Fitting an antibody to an acidic helical surface

How does an antibody hold on to helices where acidic side chains lie among nonpolar ones? Covering a nonpolar patch is usually favorable, but covering a carboxylate strips away its water, a cost that hydrogen bonds or salt bridges must repay. This site, on an ANTAR domain-containing protein from Streptomyces, poses both tasks at once.

The target sequence, which may be one domain of the protein, is: MAEAARPVWSESRDGTALQELLKQRGCDGVDAVMVTMQVVGCGLAEAQEMFFAAPCRTAELSFHNAVMDGLERFQDDA

The starting binder, an antibody Fv, is: VH: QVQLVQSGAEVKKPGSSVKVSCKASGGTFTNYYFHWVRQAPGQGLEWIGRIEFGDGGTNYNQKFKGRATITADKSTSTAYMELSSLRSEDTAVYYCARERTRPSYYLDYWGQGTLVTVSS VL: QIQLTQSPSSLSASVGDRVTITCSASSSVAAIYWYQQKPGKAPKAWILYGSHLASGVPSRFSGSGSGTDYTLTISSLQPEDFATYYCQQNSNGLFTFGGGTKVEIK

Predicted structure:
Amino acid sequence: MAEAARPVWSESRDGTALQELLKQRGCDGVDAVMVTMQVVGCGLAEAQEMFFAAPCRTAELSFHNAVMDGLERFQDDA
Amino acid sequence: QVQLVQSGAEVKKPGSSVKVSCKASGGTFTNYYFHWVRQAPGQGLEWIGRIEFGDGGTNYNQKFKGRATITADKSTSTAYMELSSLRSEDTAVYYCARERTRPSYYLDYWGQGTLVTVSS
Amino acid sequence: QIQLTQSPSSLSASVGDRVTITCSASSSVAAIYWYQQKPGKAPKAWILYGSHLASGVPSRFSGSGSGTDYTLTISSLQPEDFATYYCQQNSNGLFTFGGGTKVEIK
Repeated sequence: MAEAARPVWSESRDGTALQELLKQRGCDGVDAVMVTMQVVGCGLAEAQEMFFAAPCRTAELSFHNAVMDGLERFQDDA
Repeated sequence: QVQLVQSGAEVKKPGSSVKVSCKASGGTFTNYYFHWVRQAPGQGLEWIGRIEFGDGGTNYNQKFKGRATITADKSTSTAYMELSSLRSEDTAVYYCARERTRPSYYLDYWGQGTLVTVSS
Repeated sequence: QIQLTQSPSSLSASVGDRVTITCSASSSVAAIYWYQQKPGKAPKAWILYGSHLASGVPSRFSGSGSGTDYTLTISSLQPEDFATYYCQQNSNGLFTFGGGTKVEIK
């Protein structure tokens, strides 16, 4: 996956374009974040920010936020 | 509901210190960062620093290194910020705010703010 | 340290206007976060990761941009949108805020 994604990043330096390629290739979640770290040469935090900043990952961000909100409400009820 | 409740307003003389508290309620906060952000009258937001509740690790805005000390008490879910050698320019509302550690990178809940006035 | 420059510093607009404010970073950032603040109140998280609306934020708000240049847009300004908007970035656990953009009633 990293080999296919490197040209997209090196040519554009566009995090959105990188994530669109990864999504088109079925590279999602943790795998997409790990490939982002390898291709961009960045740490985990920067890669996660790039992942969630991509418009194509809006559903994943919404799901993540809903899970986190649910966990907080569950803890409050306990 | 997550709530961050801060200590009351303070009036201080130049050269003294102030310690502001921020008590978190409505959940467990050991996997969170707590941040301090100040806002002088009519001015923008200025980040001071943060503490990770679980391990006590801190990061500071270089401007405040040597004057600001951020601490946490896990048993009371309370974060503290102490600012020493106060000057009139330190007059501001001091906010505490929360950041989730998985992943977040923004401040999702804010305290009500604590006005600190430094005057002669 | 990354600096964020917001433009304009203030603007006057009427209900129903389209409003655009900008946040420019001194070097490329992975994401920008926007906050809304009303007088006498703490800021609220508003737009996350450059484009994702926080819970309860009306769909008339949108965010866009990448690299160094980001925008917040209000498609049809409402009375409750008069506030100051701040952008923020994270770099290795160090936060930076923009100077703010005050949106006032005309």

Nothing here is measured: the structures are computed, and the effect of each swap is inferred from a prediction of the interface. The prefixes H: and L: mark the binder's heavy and light chains, and target residues have no prefix. Numbering runs sequentially along each chain rather than by an antibody scheme.

At the start, the heavy chain's third binding loop, CDR-H3, reaches target residues from Ala45 to Glu72, while the light chain lies around Glu49, Phe52 and Leu61. Each trial modifies the best design so far and is compared with it, and only improvements are carried forward.

1. What does H:Arg98→Tyr + L:Ala30→Lys do to the binder's predicted affinity? It lowers it. H:Arg98, in CDR-H3, forms a salt bridge with Glu72, and L:Ala30, in CDR-L1, rests against Glu49. The variant cannot be placed reliably on the target, so its contacts are unknown. Tyrosine lacks the charge for a salt bridge, and lysine may be too long for the alanine's place, but either swap could be responsible.

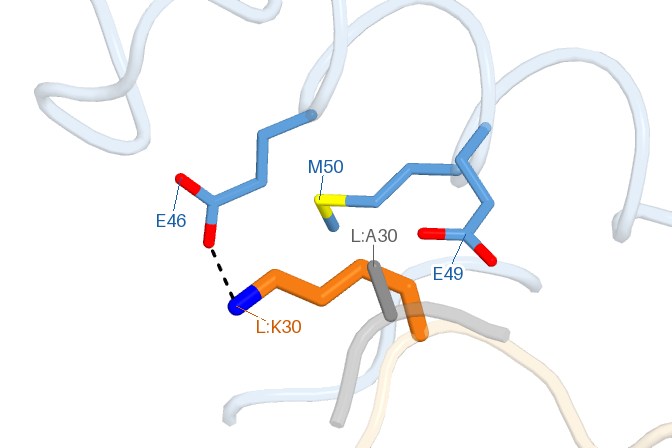
L:Ala30→Lys is shown beside Glu46, Glu49 and Met50, with the old side chain gray, the new one orange and the target's residues blue. Throughout, dashed lines are the polar contacts of just the one model drawn; the discussion ignores those that don't recur across predictions.

2. Would the H:Arg100→Phe + L:Tyr33→Phe variant be expected to bind less well than the best design so far? Yes, less well. H:Arg100, in CDR-H3, lies against Met68 and pairs its charge with Asp69 and Glu72, while L:Tyr33, in CDR-L1, hydrogen-bonds to Glu49. No dependable structure emerges for the variant. Phenylalanine can supply neither the charge nor the hydroxyl, so both swaps plausibly deprive carboxylates of partners.

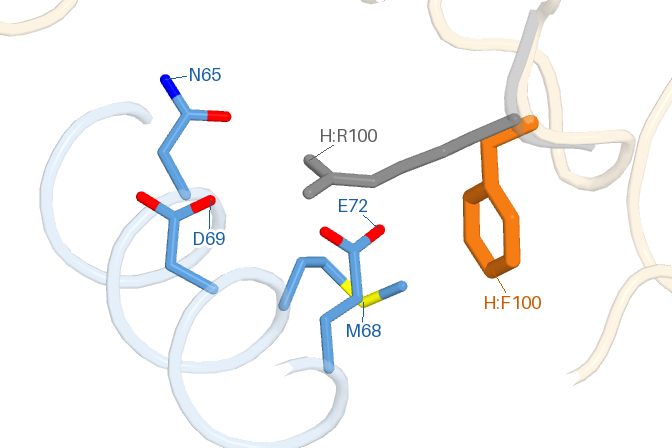
H:Arg100→Phe is overlaid on the earlier design's pose, with Asn65, Met68, Asp69 and Glu72.

3. Could L:Tyr49→His cost the binder some of its grip? Yes, the modelled grip loosens. This CDR-L2 tyrosine sits against Glu49, Phe52, Ala53 and Leu61, a largely nonpolar patch. Where histidine would settle is uncertain, but its smaller, more polar ring probably covers that surface less well.

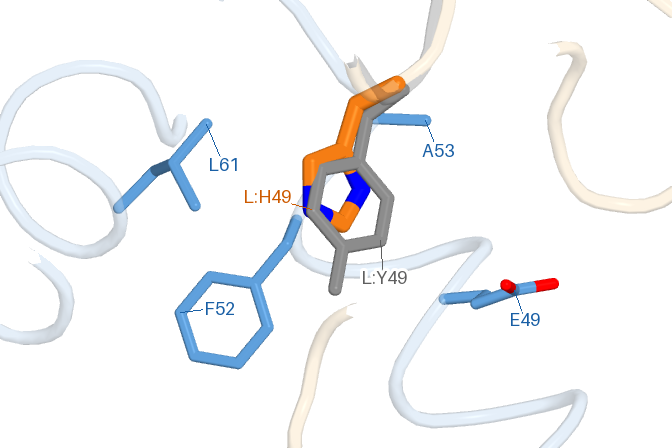
L:Tyr49→His is shown with Glu49, Phe52, Ala53 and Leu61.

4. Would H:Pro103→Ile + L:Leu94→Pro count as an affinity-maturing change? No, it erodes predicted affinity. H:Pro103, in CDR-H3, nestles against Phe52 and His64, whereas L:Leu94, in CDR-L3, has no lasting contact with the target. The variant's binding geometry is unresolved. Proline restricts the backbone, so removing it from one loop and adding it to another could reshape either.

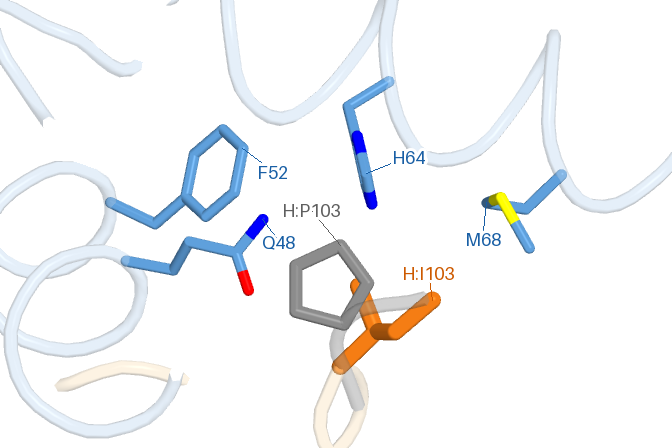
H:Pro103→Ile appears with Gln48, Phe52, His64 and Met68.

5. Is predicted binding better after L:Tyr33→Trp, or not? It is worse. The swap removes the hydroxyl with which tyrosine bonds to Glu49, and no trustworthy new contacts can be read. Tryptophan can also donate a hydrogen bond, but from a different point on a larger ring, so it may be unable to reach the same carboxylate.

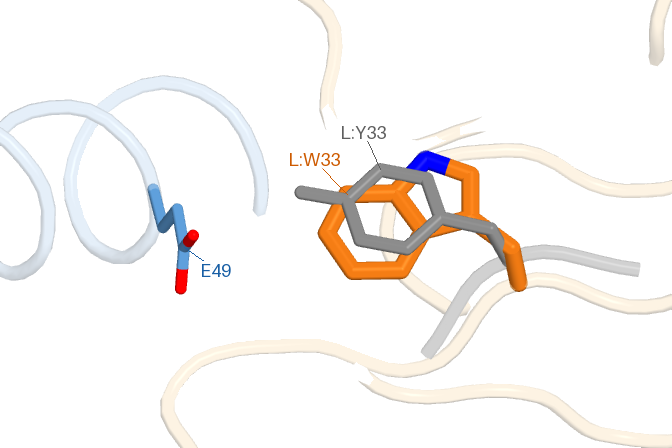
L:Tyr33→Trp is shown next to Glu49.

6. What does H:Pro103→Gly + L:Ser51→Gly do to affinity? It lowers it, by prediction. The proline ring that meets Phe52 and His64 disappears, as does a CDR-L2 serine that only grazes Ala53. The variant finds no convincing position. Glycine offers little surface and makes loops more flexible. Both trials that replace H:Pro103 fare worse, which suggests that its ring matters, though neither tests it alone.

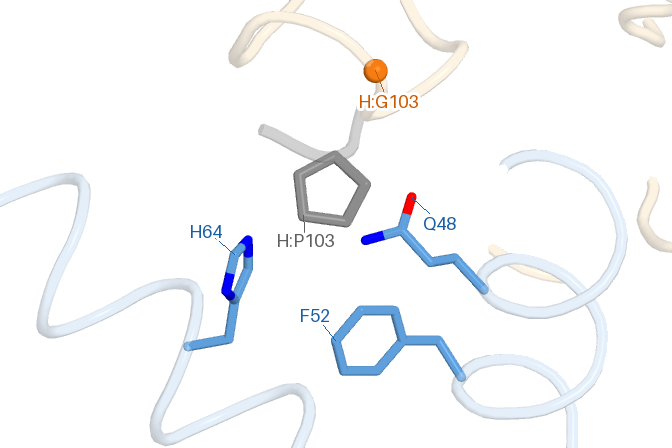
H:Pro103→Gly is drawn with Gln48, Phe52 and His64.

7. Would the H:Tyr105→Asn variant bind less well than the best design so far? Yes, it is predicted to. This CDR-H3 tyrosine leans on Ala45 and Glu49. The new arrangement is uncertain, but asparagine is short and polar, and is unlikely to span the stretch of helix that an aromatic ring covers.

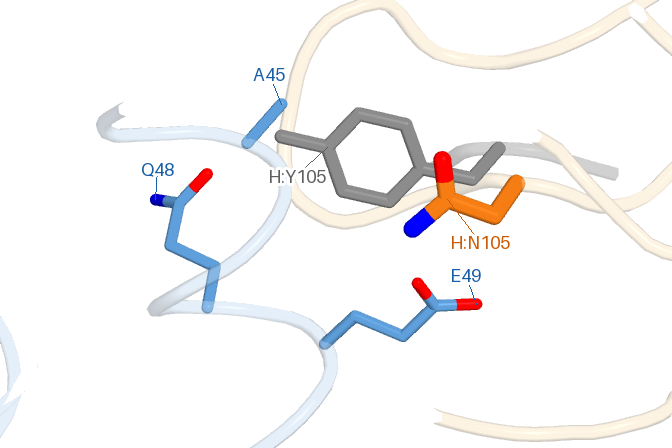
H:Tyr105→Asn is shown with Ala45, Gln48 and Glu49.

8. Could L:Asn90→Tyr cost the binder some of its hold on the target? No, the predicted hold tightens. The CDR-L3 asparagine only brushes Glu49, whereas tyrosine lies against Ala45 and Glu46. The larger side chain seems to reach surface that was going unused, without adding a charge. The swap is carried forward.

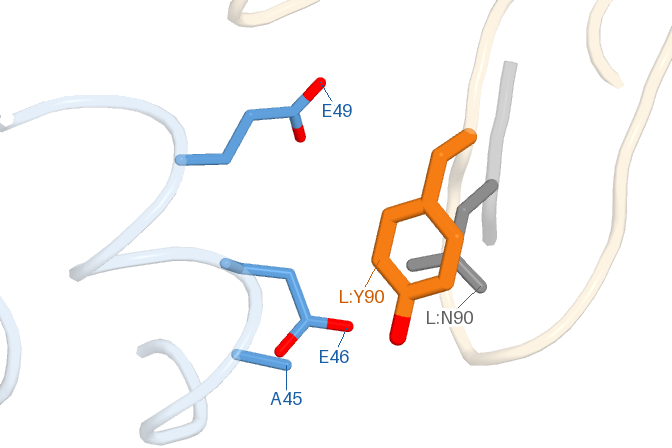
L:Asn90→Tyr appears beside Ala45, Glu46 and Glu49.

9. Would H:Arg100→Lys + L:Ser91→Tyr mature the binder's affinity? No, computed affinity falls sharply. Beforehand, H:Arg100 engages Met68, Asp69 and Glu72, and L:Ser91, in CDR-L3, just reaches Glu46. Afterward, there is no reliable complex to inspect. Lysine keeps the charge but lacks arginine's broad, flat group for bridging carboxylates. The added tyrosine could equally be crowding its neighbors.

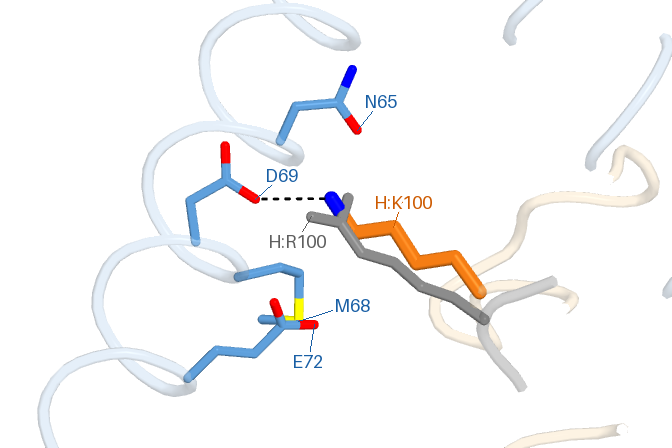
H:Arg100→Lys is shown with Asn65, Met68, Asp69 and Glu72.

10. Is binding better after L:Ala31→Tyr, or not? It is predicted to be far worse. This CDR-L1 alanine sits directly against Glu49. With the variant's placement in doubt, the cause can only be inferred: a space that suits a methyl group probably has no room for an aromatic ring.

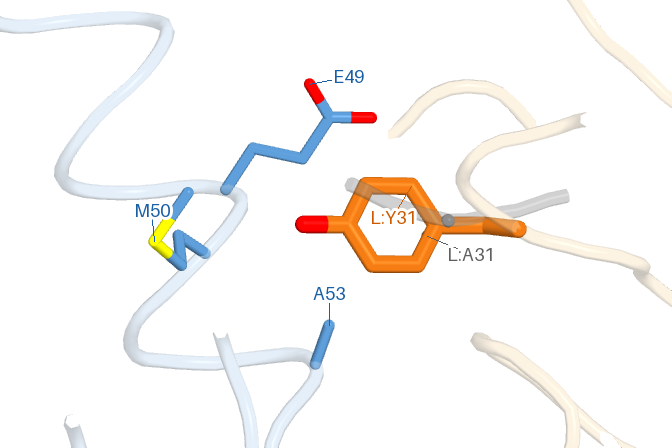
L:Ala31→Tyr is drawn beside Glu49, Met50 and Ala53.

11. What does L:Gly50→Asn do to predicted affinity? It raises it. Glycine at this CDR-L2 position makes no consistent contact, and asparagine merely skims Ala53, so the contacts do not explain the gain. One possibility is that replacing a flexible glycine steadies the loop carrying L:Tyr49. The swap joins L:Tyr90 in the best design so far.

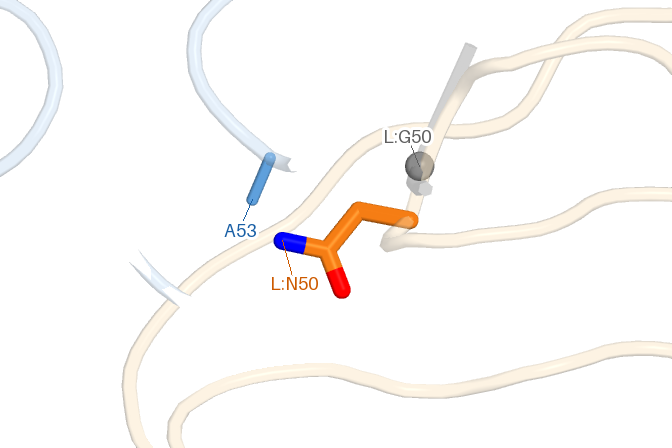
L:Gly50→Asn is shown near Ala53.

12. Would the L:His52→Arg variant be expected to bind less well? Yes, less well. The CDR-L2 histidine rests on Leu61 and Ser62. Arginine keeps the Leu61 contact and hydrogen-bonds to Thr58 and to the backbone of Phe52 and Ala54, but the binder shifts. H:Thr28 now meets Gln75, and H:Tyr105 bonds to the backbone of Ala45 and Glu49, while H:Pro103 leaves Gln48 and L:Tyr49 leaves Glu49. The new hydrogen bonds apparently do not make up for the disturbed fit.

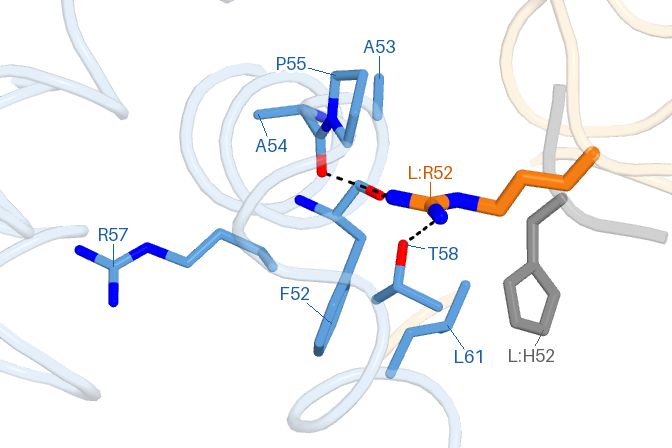
L:His52→Arg appears with target residues including Phe52, Ala54, Thr58 and Leu61.

13. Could L:Ala30→Arg cost the binder some of its grip? Yes, the modelled grip loosens greatly. Where alanine touches Glu49, arginine forms a salt bridge with it and also spreads over Glu46 and Met50. Elsewhere, however, H:Pro103 loses its contact with Gln48, H:Tyr105 loses its hydrogen bond to that residue, and L:Tyr90 parts from Ala45. A long side chain here may unsettle neighboring loops, which would also fit the lysine in trial 1.

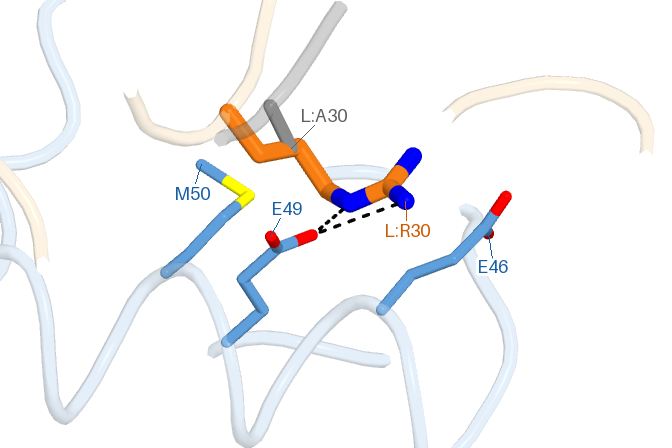
L:Ala30→Arg is shown with Glu46, Glu49 and Met50.

14. Would L:Asn50→Asp + L:Tyr90→Gln be considered affinity-maturing? No, it severely erodes predicted affinity. L:Asn50 lies at the edge of Ala53 and L:Tyr90 covers Ala45, but their replacements cannot be located with confidence. Aspartate brings negative charge toward an acidic target, and glutamine gives up the aromatic ring. Either or both could account for the loss.

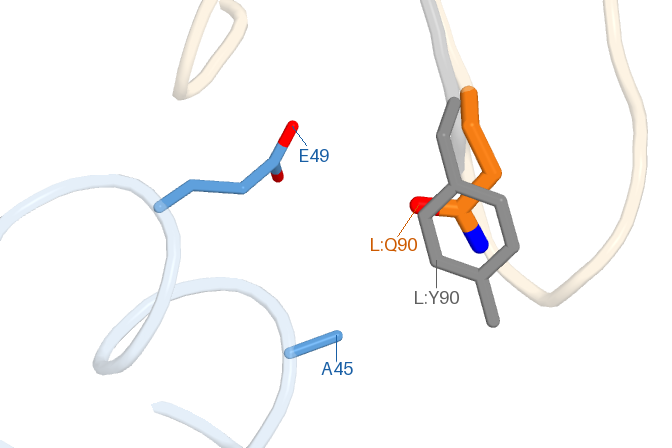
L:Tyr90→Gln is overlaid on the earlier design's pose, with Ala45 and Glu49.

15. Is computed binding better after H:Gly27→Asn + L:Tyr33→Asn, or not? It is worse. In CDR-H1, the first swap trades glancing contact with Glu72 and Asp76 for glancing contact with Glu72 and Gln75. The second loses the hydrogen bond to Glu49 and leaves no steady contact in its place. That loss seems the likelier cause, given trial 5, although the swaps are not separated here.

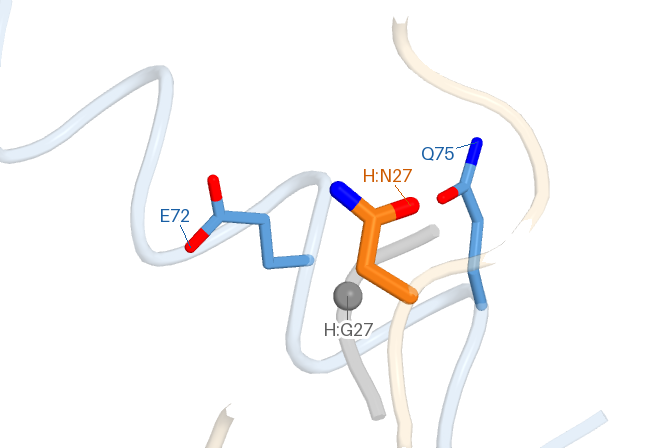
H:Gly27→Asn is drawn with Glu72 and Gln75.

16. What does H:Phe29→Ala + H:Arg102→Thr do to the binder's affinity? It is predicted to raise it. In CDR-H1, phenylalanine lies on Met68 and Leu71, whereas alanine meets Gln75. H:Gly27 gains a backbone hydrogen bond to Asp76, and H:Tyr32 loses its bond to Glu72. In CDR-H3, threonine keeps the backbone hydrogen bond that arginine makes to His64. CDR-H1 may settle more comfortably farther along the helix, but neither swap can be credited alone. Both are carried forward.

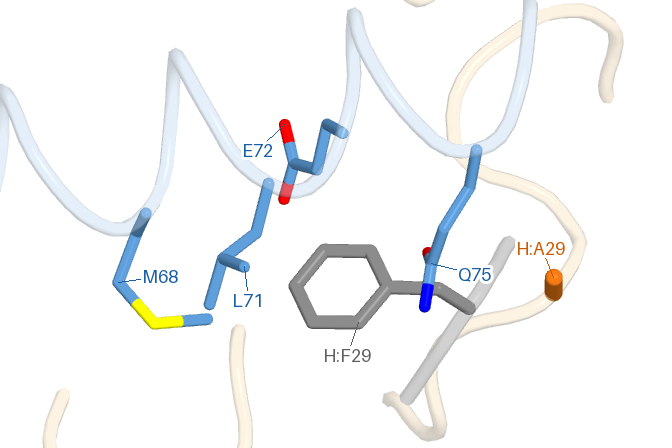
H:Phe29→Ala is shown with Met68, Leu71, Glu72 and Gln75.

17. Would the H:Tyr105→Arg variant bind less well than the best design so far? Yes, far less well, according to the prediction. The tyrosine covers Ala45 and Glu49 and hydrogen-bonds to Gln48. Despite the nearby glutamates, the arginine variant has no well-defined position on the target. Together with trial 7, this suggests that the ring's shape matters more here than polarity or complementary charge.

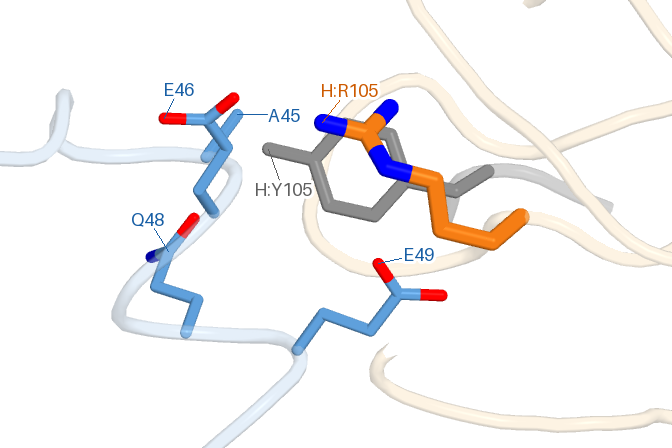
H:Tyr105→Arg appears with Ala45, Glu46, Gln48 and Glu49.

The best design overall comes from trial 16 and carries H:Phe29→Ala + H:Arg102→Thr + L:Gly50→Asn + L:Asn90→Tyr. It is predicted to bind far better than the starting design, although confidence in its modelled interface is only moderate.

Its sequence is: VH: QVQLVQSGAEVKKPGSSVKVSCKASGGTATNYYFHWVRQAPGQGLEWIGRIEFGDGGTNYNQKFKGRATITADKSTSTAYMELSSLRSEDTAVYYCARERTTPSYYLDYWGQGTLVTVSS VL: QIQLTQSPSSLSASVGDRVTITCSASSSVAAIYWYQQKPGKAPKAWILYNSHLASGVPSRFSGSGSGTDYTLTISSLQPEDFATYYCQQYSNGLFTFGGGTKVEIK

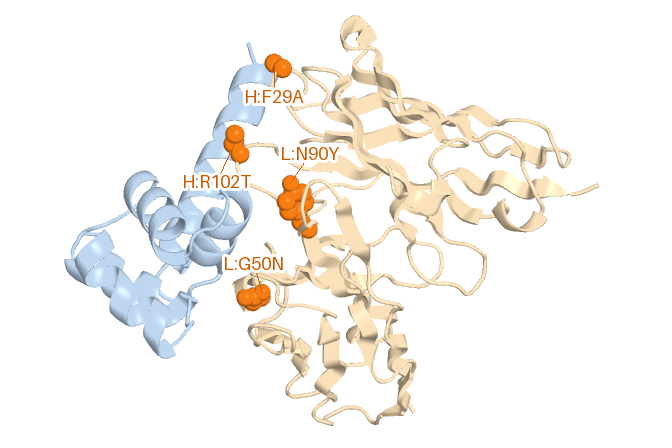
The whole final complex is shown with the target pale blue, the binder pale orange and the side chains that differ from the start as orange spheres.

What, then, does this target want from a binder? The predictions favor tyrosines along the stretch from Ala45 to Leu61: L:Tyr90 on Ala45, H:Tyr105 across Ala45, Gln48 and Glu49, L:Tyr33 bonding to Glu49, and L:Tyr49 over the patch around Phe52. Beside them, they favor small side chains at L:Ala30 and L:Ala31, L:Asn50 over glycine, and L:His52 over arginine against Leu61.

Farther along the target, the favored design keeps H:Pro103 against Phe52 and His64, and meets the acidic Asp69 and Glu72 region with H:Arg98 and H:Arg100. A small H:Ala29 touches Gln75, and backbone hydrogen bonds join H:Thr102 to His64, H:Thr30 to Gln75 and H:Gly27 to Asp76. These preferences are less certain, since they rest on paired swaps and modelled contacts.

The predictions argue against replacing those tyrosines, enlarging the alanines beside Glu49, or adding positive charge simply because the target is acidic. A new salt bridge or hydrogen bond appears to be a poor trade when it disturbs the packing around it.